Engineer: The target is aminoglycoside N(6')-acetyltransferase type 1 from Klebsiella pneumoniae: MSIQHFQTKLGITKYSIVTNSNDSVTLRLMTEHDLAMLYEWLNRSHIVEWWGGEEARPTLADVQEQYLPSVLAQESVTPYIAMLNGEPIGYAQSYVALGSGDGWWEEETDPGVRGIDQLLANASQLGKGLGTKLVRALVELLFNDPEVTKIQTDPSPSNLRAIRCYEKAGFERQGTVTTPDGPAVYMVQTRQAFERTRSVA

The starting nanobody, numbered sequentially along its chain, is: EVQLVESGGRLVRTGGSLRLSCAASGSTSIIKTMGWFRQAPGKEREVVALIYVGDGSTWHADFVKGRFTISRDNAKNTVYLQMNSLKPEDTAVYYCAATKFLERKLYWGQGTQVTVSS

In silico complex, binder last:
């Protein structure tokens, strides 16, 4: 298990996409001290509505027990807090695709593939390009690790906002796949594609 | 931890019907999906049908479309798989499974054998 490798690659990063504003999105590792904040975010209506409705609302105990960074690490998941101008704005995570478990990515053989998931804490920030900045920051963070070869996402086919967000961040659709969570649009960004967009030919 | 217990698997004839059930207990408050998977001898486990706890929407694999229907009893935390027009290729161990919000791990039942004879 390469805990040192992840810790070296997962420190505070300065990677950001600077656009028409001076604001930048950065990522920091989530700690147990963020769990009360994560609990409150997961119970906001725009999050609850998207991920399971009123019956799926987590309790504080659920969040404290199941989203602790050390627990997530046992499943090769790394949690982050997204920051904008010193303020927490969202949650992100990365996972190792190889060996994810029964039903997930069973045909994957490349140990360098990482997947990502993210959410924005405030509904008012949806649709304003902030999600694309978060995804770009996460992609840059992950490709800073030379072992990472490809980053993947698996949005629901009905989640058109997420699909467009990933496309703007440099992901390309590969087709529809069946996952344990249902149909998904499989989207990837390879290291080669990432490096090409940073290089001036 | 969530615990899943399947029941209802048995021997049936081609063209017959069967209803499977799966009861969930334990840490069920953050279950996002429940569903059915199957594994035939020598084959990989494959998803058959899913139900999303929040809005009740369902998904069925193409190979069972029109023949199998997943449903859920919210009060009992129980999902069902109604299996109609059964074929010999439906012979498999059927597993109940659940996912939780923001987790990639699946929680599995012990499985129930369905055998479809010609």
């Amino acid at each position: 298990m390469s805990i040192q490798h992840f810790q070296t690659k997962l420190g505070i990063t300065k990677y950001s996409i600077v656009t028409n504003s001076n604001d930048s999105v950065t990522l920091r590792l989530m700690t147990e001290h963020d769990l009360a904040m994560l609990y409150e975010w997961l119970n906001r209506s725009h999050i609850v509505e998207w991920w399971g409705g009123e019956e799926a609302r987590p309790t504080l105990a659920d969040v404290q027990e199941q989203y602790l960074p050390s627990v997530l690490a046992q499943e090769s998941v790394t949690p982050y807090i997204a920051m904008l101008n010193g303020e927490p704005i969202g949650y992100a995570q990365s996972y190792v695709a190889l060996g994810s478990g029964d039903g997930w990515w069973e045909e994957e053989t490349d140990p360098g593939v990482r997947g990502i998931d993210q959410l924005l804490a405030n509904a008012s920030q949806l649709g304003k390009g902030l999600g694309t900045k978060l995804v770009r920051a996460l992609v840059e963070l992950l490709f800073n690790d030379p072992e990472v070869t490809k980053i993947q996402t698996d949005p629901s086919p009905s989640n058109l906002r997420a699909i467009r967000c990933y496309e703007k961040a440099g992901f390309e659709r590969q087709g529809t796949v069946t996952t344990p969570d249902g149909p998904a649009v499989y989207m990837v960004q390879t290291r080669q594609a990432f490096e090409r967009t940073r290089s001036v030919a | 931890e969530v615990q899943l217990v399947e029941s209802g698997g048995r021997l049936v004839r081609t063209g017959g019907s069967l209803r499977l059930s799966c009861a969930a207990s334990g840490s069920t408050s953050i279950i996002k999906t429940m569903g059915w998977f199957r594994q035939a001898p020598g084959k990989e486990r494959e998803v058959v049908a899913l139900i999303y706890v929040g809005d009740g929407s369902t998904w069925h694999a193409d190979f069972v479309k029109g023949r199998f229907t997943i449903s859920r009893d919210n009060a009992k935390n129980t999902v069902y798989l109604q299996m109609n027009s059964l074929k010999p290729e439906d012979t498999a161990v059927y597993y109940c499974a659940a996912t939780k919000f923001l987790e990639r791990k699946l929680y599995w039942g012990q499985g129930t054998q369905v055998t479809v004879s010609s």

Analyst: All structures and binding effects here come from computation rather than measurement.

Engineer: What does T28R+G54L+L106V do? Binder T28 in CDR1 has no stable contact, G54 in CDR2 grazes target G52 and G53, and L106 in CDR3 rests on target W104 and P180.

Analyst: The variant is predicted to bind slightly better and becomes the incumbent. L54 lies against target E49, W50 and G52, V106 meets target D102 and P180, and R28 only skims the surface. The added packing at 54 may help, though the three effects can't be separated.

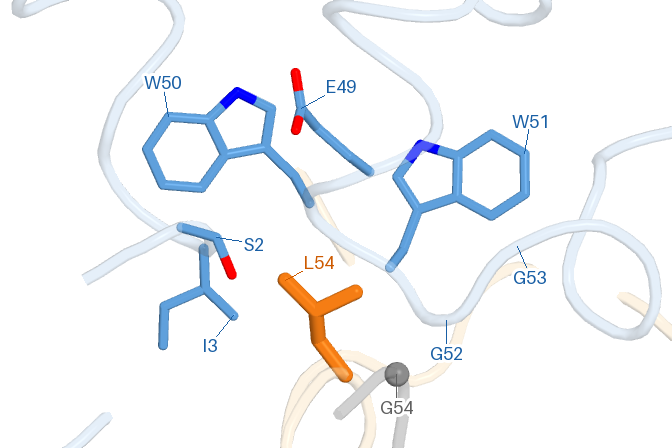
G54L near target E49, W50 and G52, with the old side chain gray, the new one orange and target residues blue. In every panel, a dashed line is a polar contact in that particular model; only those that persist from model to model count as bonds in the text.

Engineer: And I30W+L50R? Binder I30 in CDR1 sits against target W51 and P58, while L50 in CDR2 brushes target P180 through G182.

Analyst: It is predicted to bind worse, with some doubt, so the incumbent stays. W30 spreads across target V48, W51 through G53 and A56 through P58, and R50 hydrogen-bonds to the target P180 backbone. Binder L54 and F101 lose some packing, so the bulkier residues may displace their neighbours.

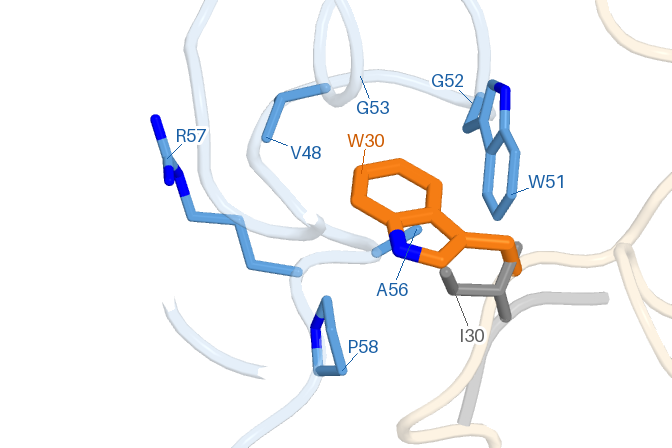
I30W beside target V48, W51 and P58.

Engineer: How about K100H+F101I+V106H in CDR3? K100 grazes target Q66, F101 contacts target W50, W51 and Y67, and V106 touches target D102 and P180.

Analyst: Predicted binding is far worse. The histidines form hydrogen bonds, H100 to target Q66 and H106 to the target P180 backbone. I101 keeps its backbone bond to target Y67 but trades the tryptophans for L42 and V48. Losing that aromatic packing is a plausible cause, though it isn't isolated.

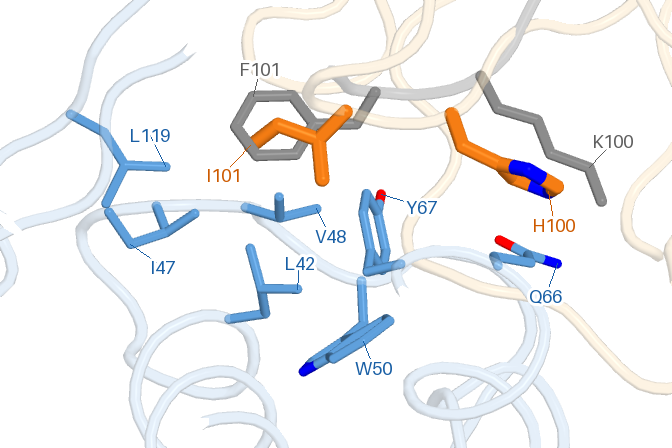
F101I and K100H among target L42, W50, Q66 and Y67.

Engineer: What about T33L+E103P+V106L? T33 in CDR1 lightly touches target P180 and D181, E103 in CDR3 skims target Q66 and Y67, and V106 rests on target D102 and P180.

Analyst: This variant is predicted to bind far worse, and it has no reliable placement from which to read contacts. Proline might distort CDR3, or leucine at 33 might crowd target D181.

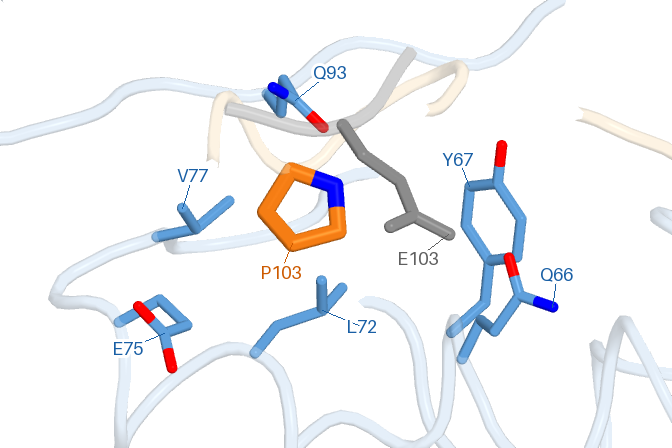
E103P with target Q66, Y67 and L72.

Engineer: Take R28T+T99S+V106L. R28 brushes target A56 and D62, T99 in CDR3 hydrogen-bonds to target D181, and V106 again touches target D102 and P180.

Analyst: Predicted binding is about the same, and the incumbent stays. S99 keeps the hydroxyl and the bond, L106 keeps both partners and adds a backbone bond to target D102, and T28 has no lasting contact. These substitutions appear tolerated, which makes V106L an unlikely explanation for the previous drop.

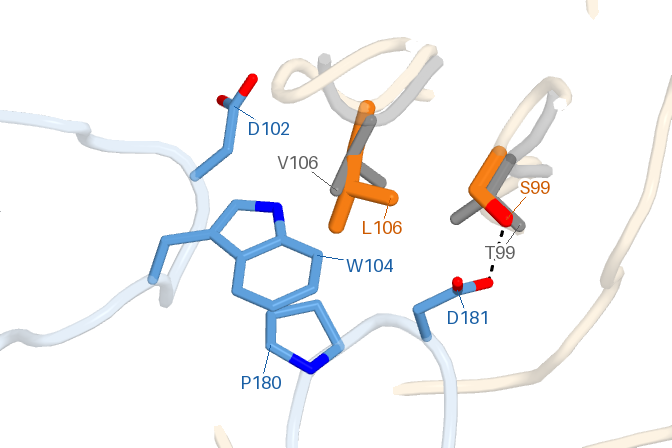
V106L and T99S near target D102, P180 and D181.

Engineer: What happens with K32Y+T33N+D55V? K32 in CDR1 forms a salt bridge with target D181, T33 grazes target P180 and D181, and D55 in CDR2 has no regular partner.

Analyst: The prediction is far worse binding, with no dependable bound arrangement. Tyrosine removes a positive charge and adds bulk beside target D181, which could matter, but either other mutation could contribute.

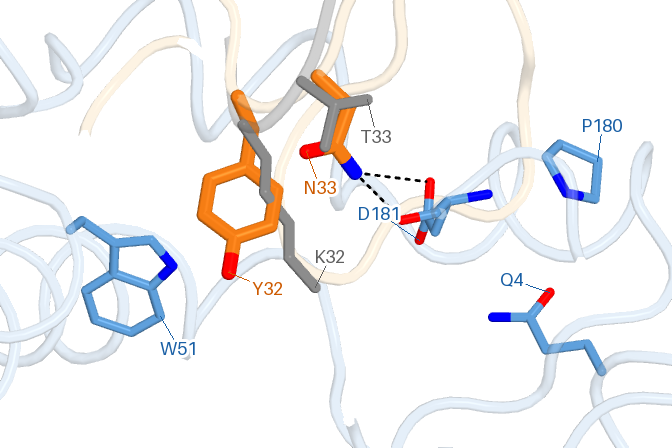
T33N and K32Y with target W51, P180 and D181.

Engineer: And I30L+Y52N? I30 lies against target W51 and P58, and Y52 in CDR2 hydrogen-bonds to the target D181 backbone.

Analyst: This pair is predicted to bind better and is carried forward. L30 keeps both contacts, reaches target Y67 and makes a backbone-to-backbone bond with target A56. N52 has no stable contact, but binder T33 now hydrogen-bonds to the side chain and backbone of target D181, and L54 gains target W51. The loops may settle more favorably, through either mutation or both.

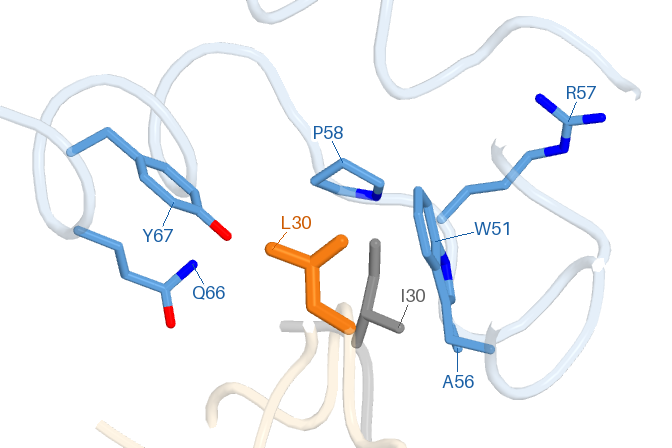
I30L among target W51, A56, P58 and Y67.

Engineer: What does L30S do alone, given that L30 touches target W51, A56, P58 and Y67?

Analyst: It leaves predicted binding essentially unchanged, and L30 stays. Serine holds on to target W51 and the A56 backbone bond while giving up P58 and Y67. That suggests a large hydrophobic side chain isn't essential here.

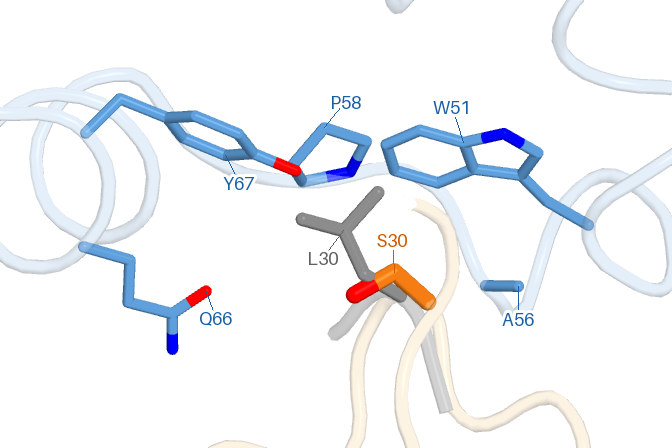
L30S beside target W51, A56 and P58.

Engineer: Consider L30I+L54G+V106L, which restores three starting residues. L30 has those same contacts, L54 covers target E49, W50 and W51, and V106 meets target D102 and P180.

Analyst: It is predicted to bind far worse. I30 retains target A56, P58 and Y67 but exchanges W51 for Q66, L106 keeps its partners, and G54 merely grazes target G52 and G53. Since L30S and V106L are tolerated in other variants, I suspect the missing side chain at 54, though isoleucine's branching could also matter.

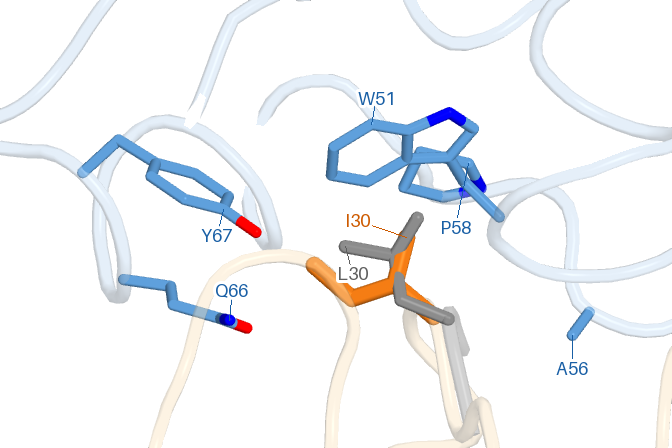
L30I near target W51, P58, Q66 and Y67.

Engineer: How does L54R fare, replacing the leucine on target E49, W50 and W51?

Analyst: Binding is predicted to be similar, so leucine remains. R54 lies along target E49 and G52 and hydrogen-bonds to the E49 backbone, with no salt bridge appearing. Its long chain and that bond may compensate for leucine's packing.

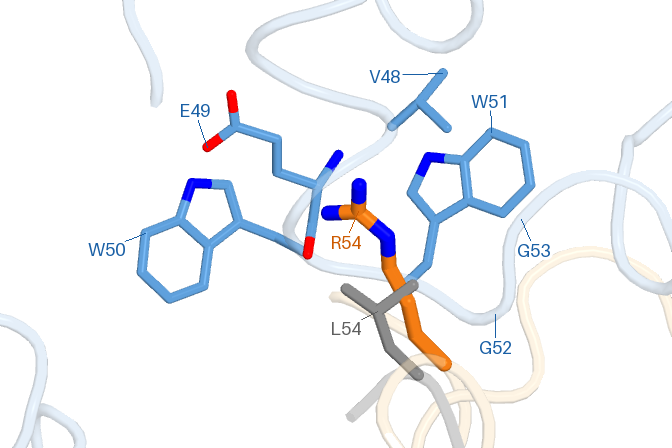
L54R beside target E49, W50 and G52.

Engineer: What about L30S+K32N? L30 contacts target W51, A56, P58 and Y67, and K32 makes the salt bridge to target D181.

Analyst: There is no clear change in predicted binding, and neither mutation is kept. S30 behaves as before, while N32 hydrogen-bonds to target D181. A neutral donor can apparently stand in for the charge, so charge loss alone probably doesn't explain the variant containing K32Y.

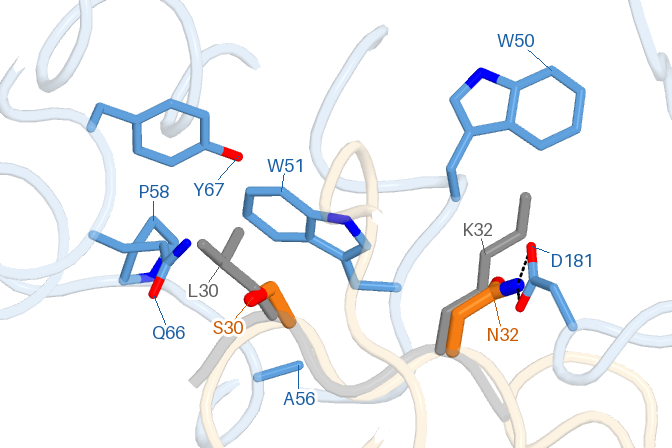
L30S and K32N with target W51, A56 and D181.

Engineer: And E103S? Binder E103 only brushes target Q66 and Y67.

Analyst: Slightly better predicted binding makes this the incumbent. S103 just grazes target Q66 and Q93. Binder E1 gains a backbone bond to target E65, though their like charges come close, and L102 loses its backbone bond to target Q93. These contacts don't clearly explain the gain.

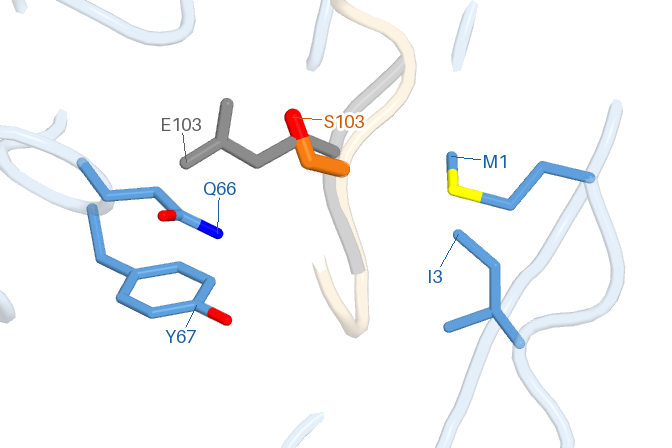
E103S near target Q66 and Y67.

Engineer: What follows from T33V+L102V+R104W? T33 hydrogen-bonds to target D181. In CDR3, L102 nestles among target Y67, Y91, D117 and L119, while R104 forms salt bridges with target D117 and D154 and hydrogen bonds with target Y95 and W104.

Analyst: The variant is predicted to bind far worse and can't be placed with confidence. Tryptophan cannot replace arginine's charge between two aspartates, a likely cost. But V33 also lacks the hydroxyl and V102 has less reach, so the cause may be shared.

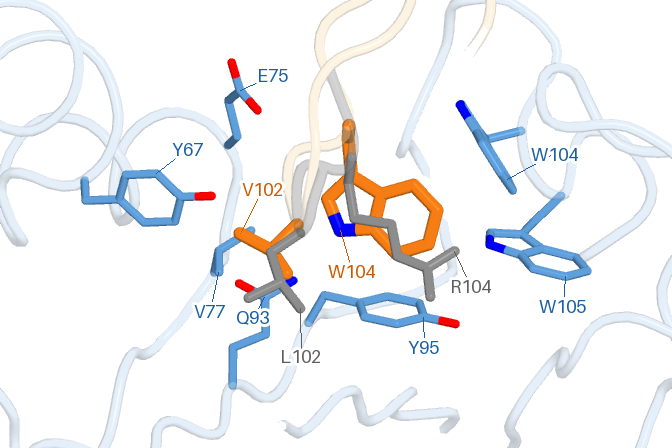
R104W and L102V with target Y67, Q93, Y95 and W104.

Engineer: How about S103P alone? The serine makes only glancing contact with target Q66 and Q93.

Analyst: Far worse binding is predicted. P103 touches target L72, while hydrogen bonds shift elsewhere, including the loss of binder S27's bond to target D62. Proline restricts the backbone and removes its amide hydrogen, so it probably disturbs CDR3's shape. That also fits the variant containing E103P.

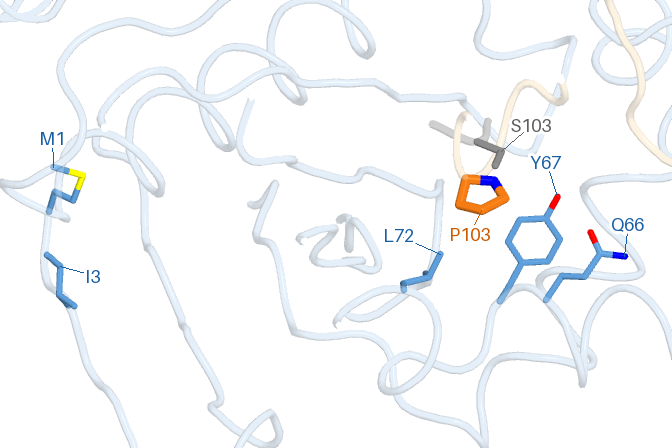
S103P beside target Q66, Y67 and L72.

Engineer: And L102I, where the leucine sits among target Y67, Y91, D117 and L119?

Analyst: It is predicted to bind about equally well, and the incumbent stays. I102 keeps target Y91 and L119 and picks up Q93 in place of Y67 and D117. This partly aromatic pocket seems to accept either isomer.

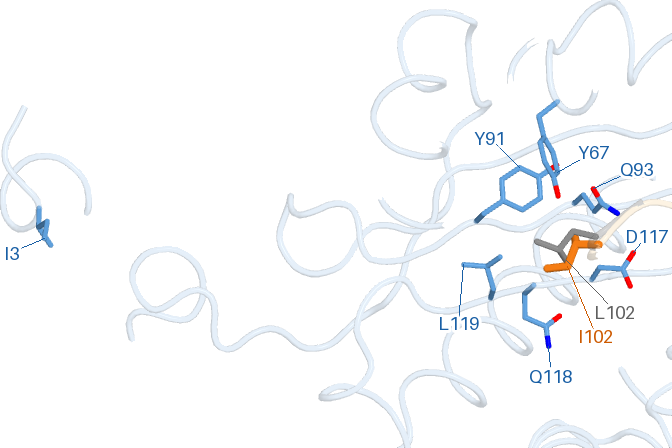
L102I among target Y67, Y91, Q93 and L119.

Engineer: Which design is best overall?

Analyst: The one carrying T28R+I30L+Y52N+G54L+E103S+L106V, which has a confidently modelled interface and is predicted to bind far better than the start: EVQLVESGGRLVRTGGSLRLSCAASGSRSLIKTMGWFRQAPGKEREVVALINVLDGSTWHADFVKGRFTISRDNAKNTVYLQMNSLKPEDTAVYYCAATKFLSRKVYWGQGTQVTVSS

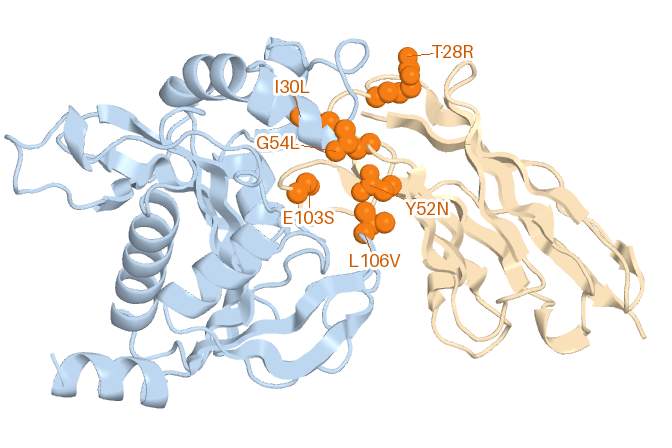
The final complex, with the target pale blue, the binder pale orange and side chains that differ from the start as orange spheres.

Engineer: What does this target want from a binder?

Analyst: The predictions favor a CDR3 with aromatic F101 against target W50 and W51, leucine or isoleucine at 102 beside target Y91 and L119, and positive R104 between target D117 and D154. The evidence for F101 and R104 comes from their contacts and from combined mutations only.

They also favor hydrogen-bond donors around target D181: lysine or asparagine at binder position 32, threonine at 33, and threonine or serine at 99. Position 54 suits leucine or arginine, both long enough to reach target E49. Leucine or serine serves at 30, valine or leucine at 106, and serine has a slight edge over glutamate at 103.

The clearest thing to avoid is proline at 103. Less certainly, the predictions disfavor combinations that remove the side chain at 54, add bulk at 30 and 50, put large or nonpolar residues at 32 and 33, or replace F101 or R104.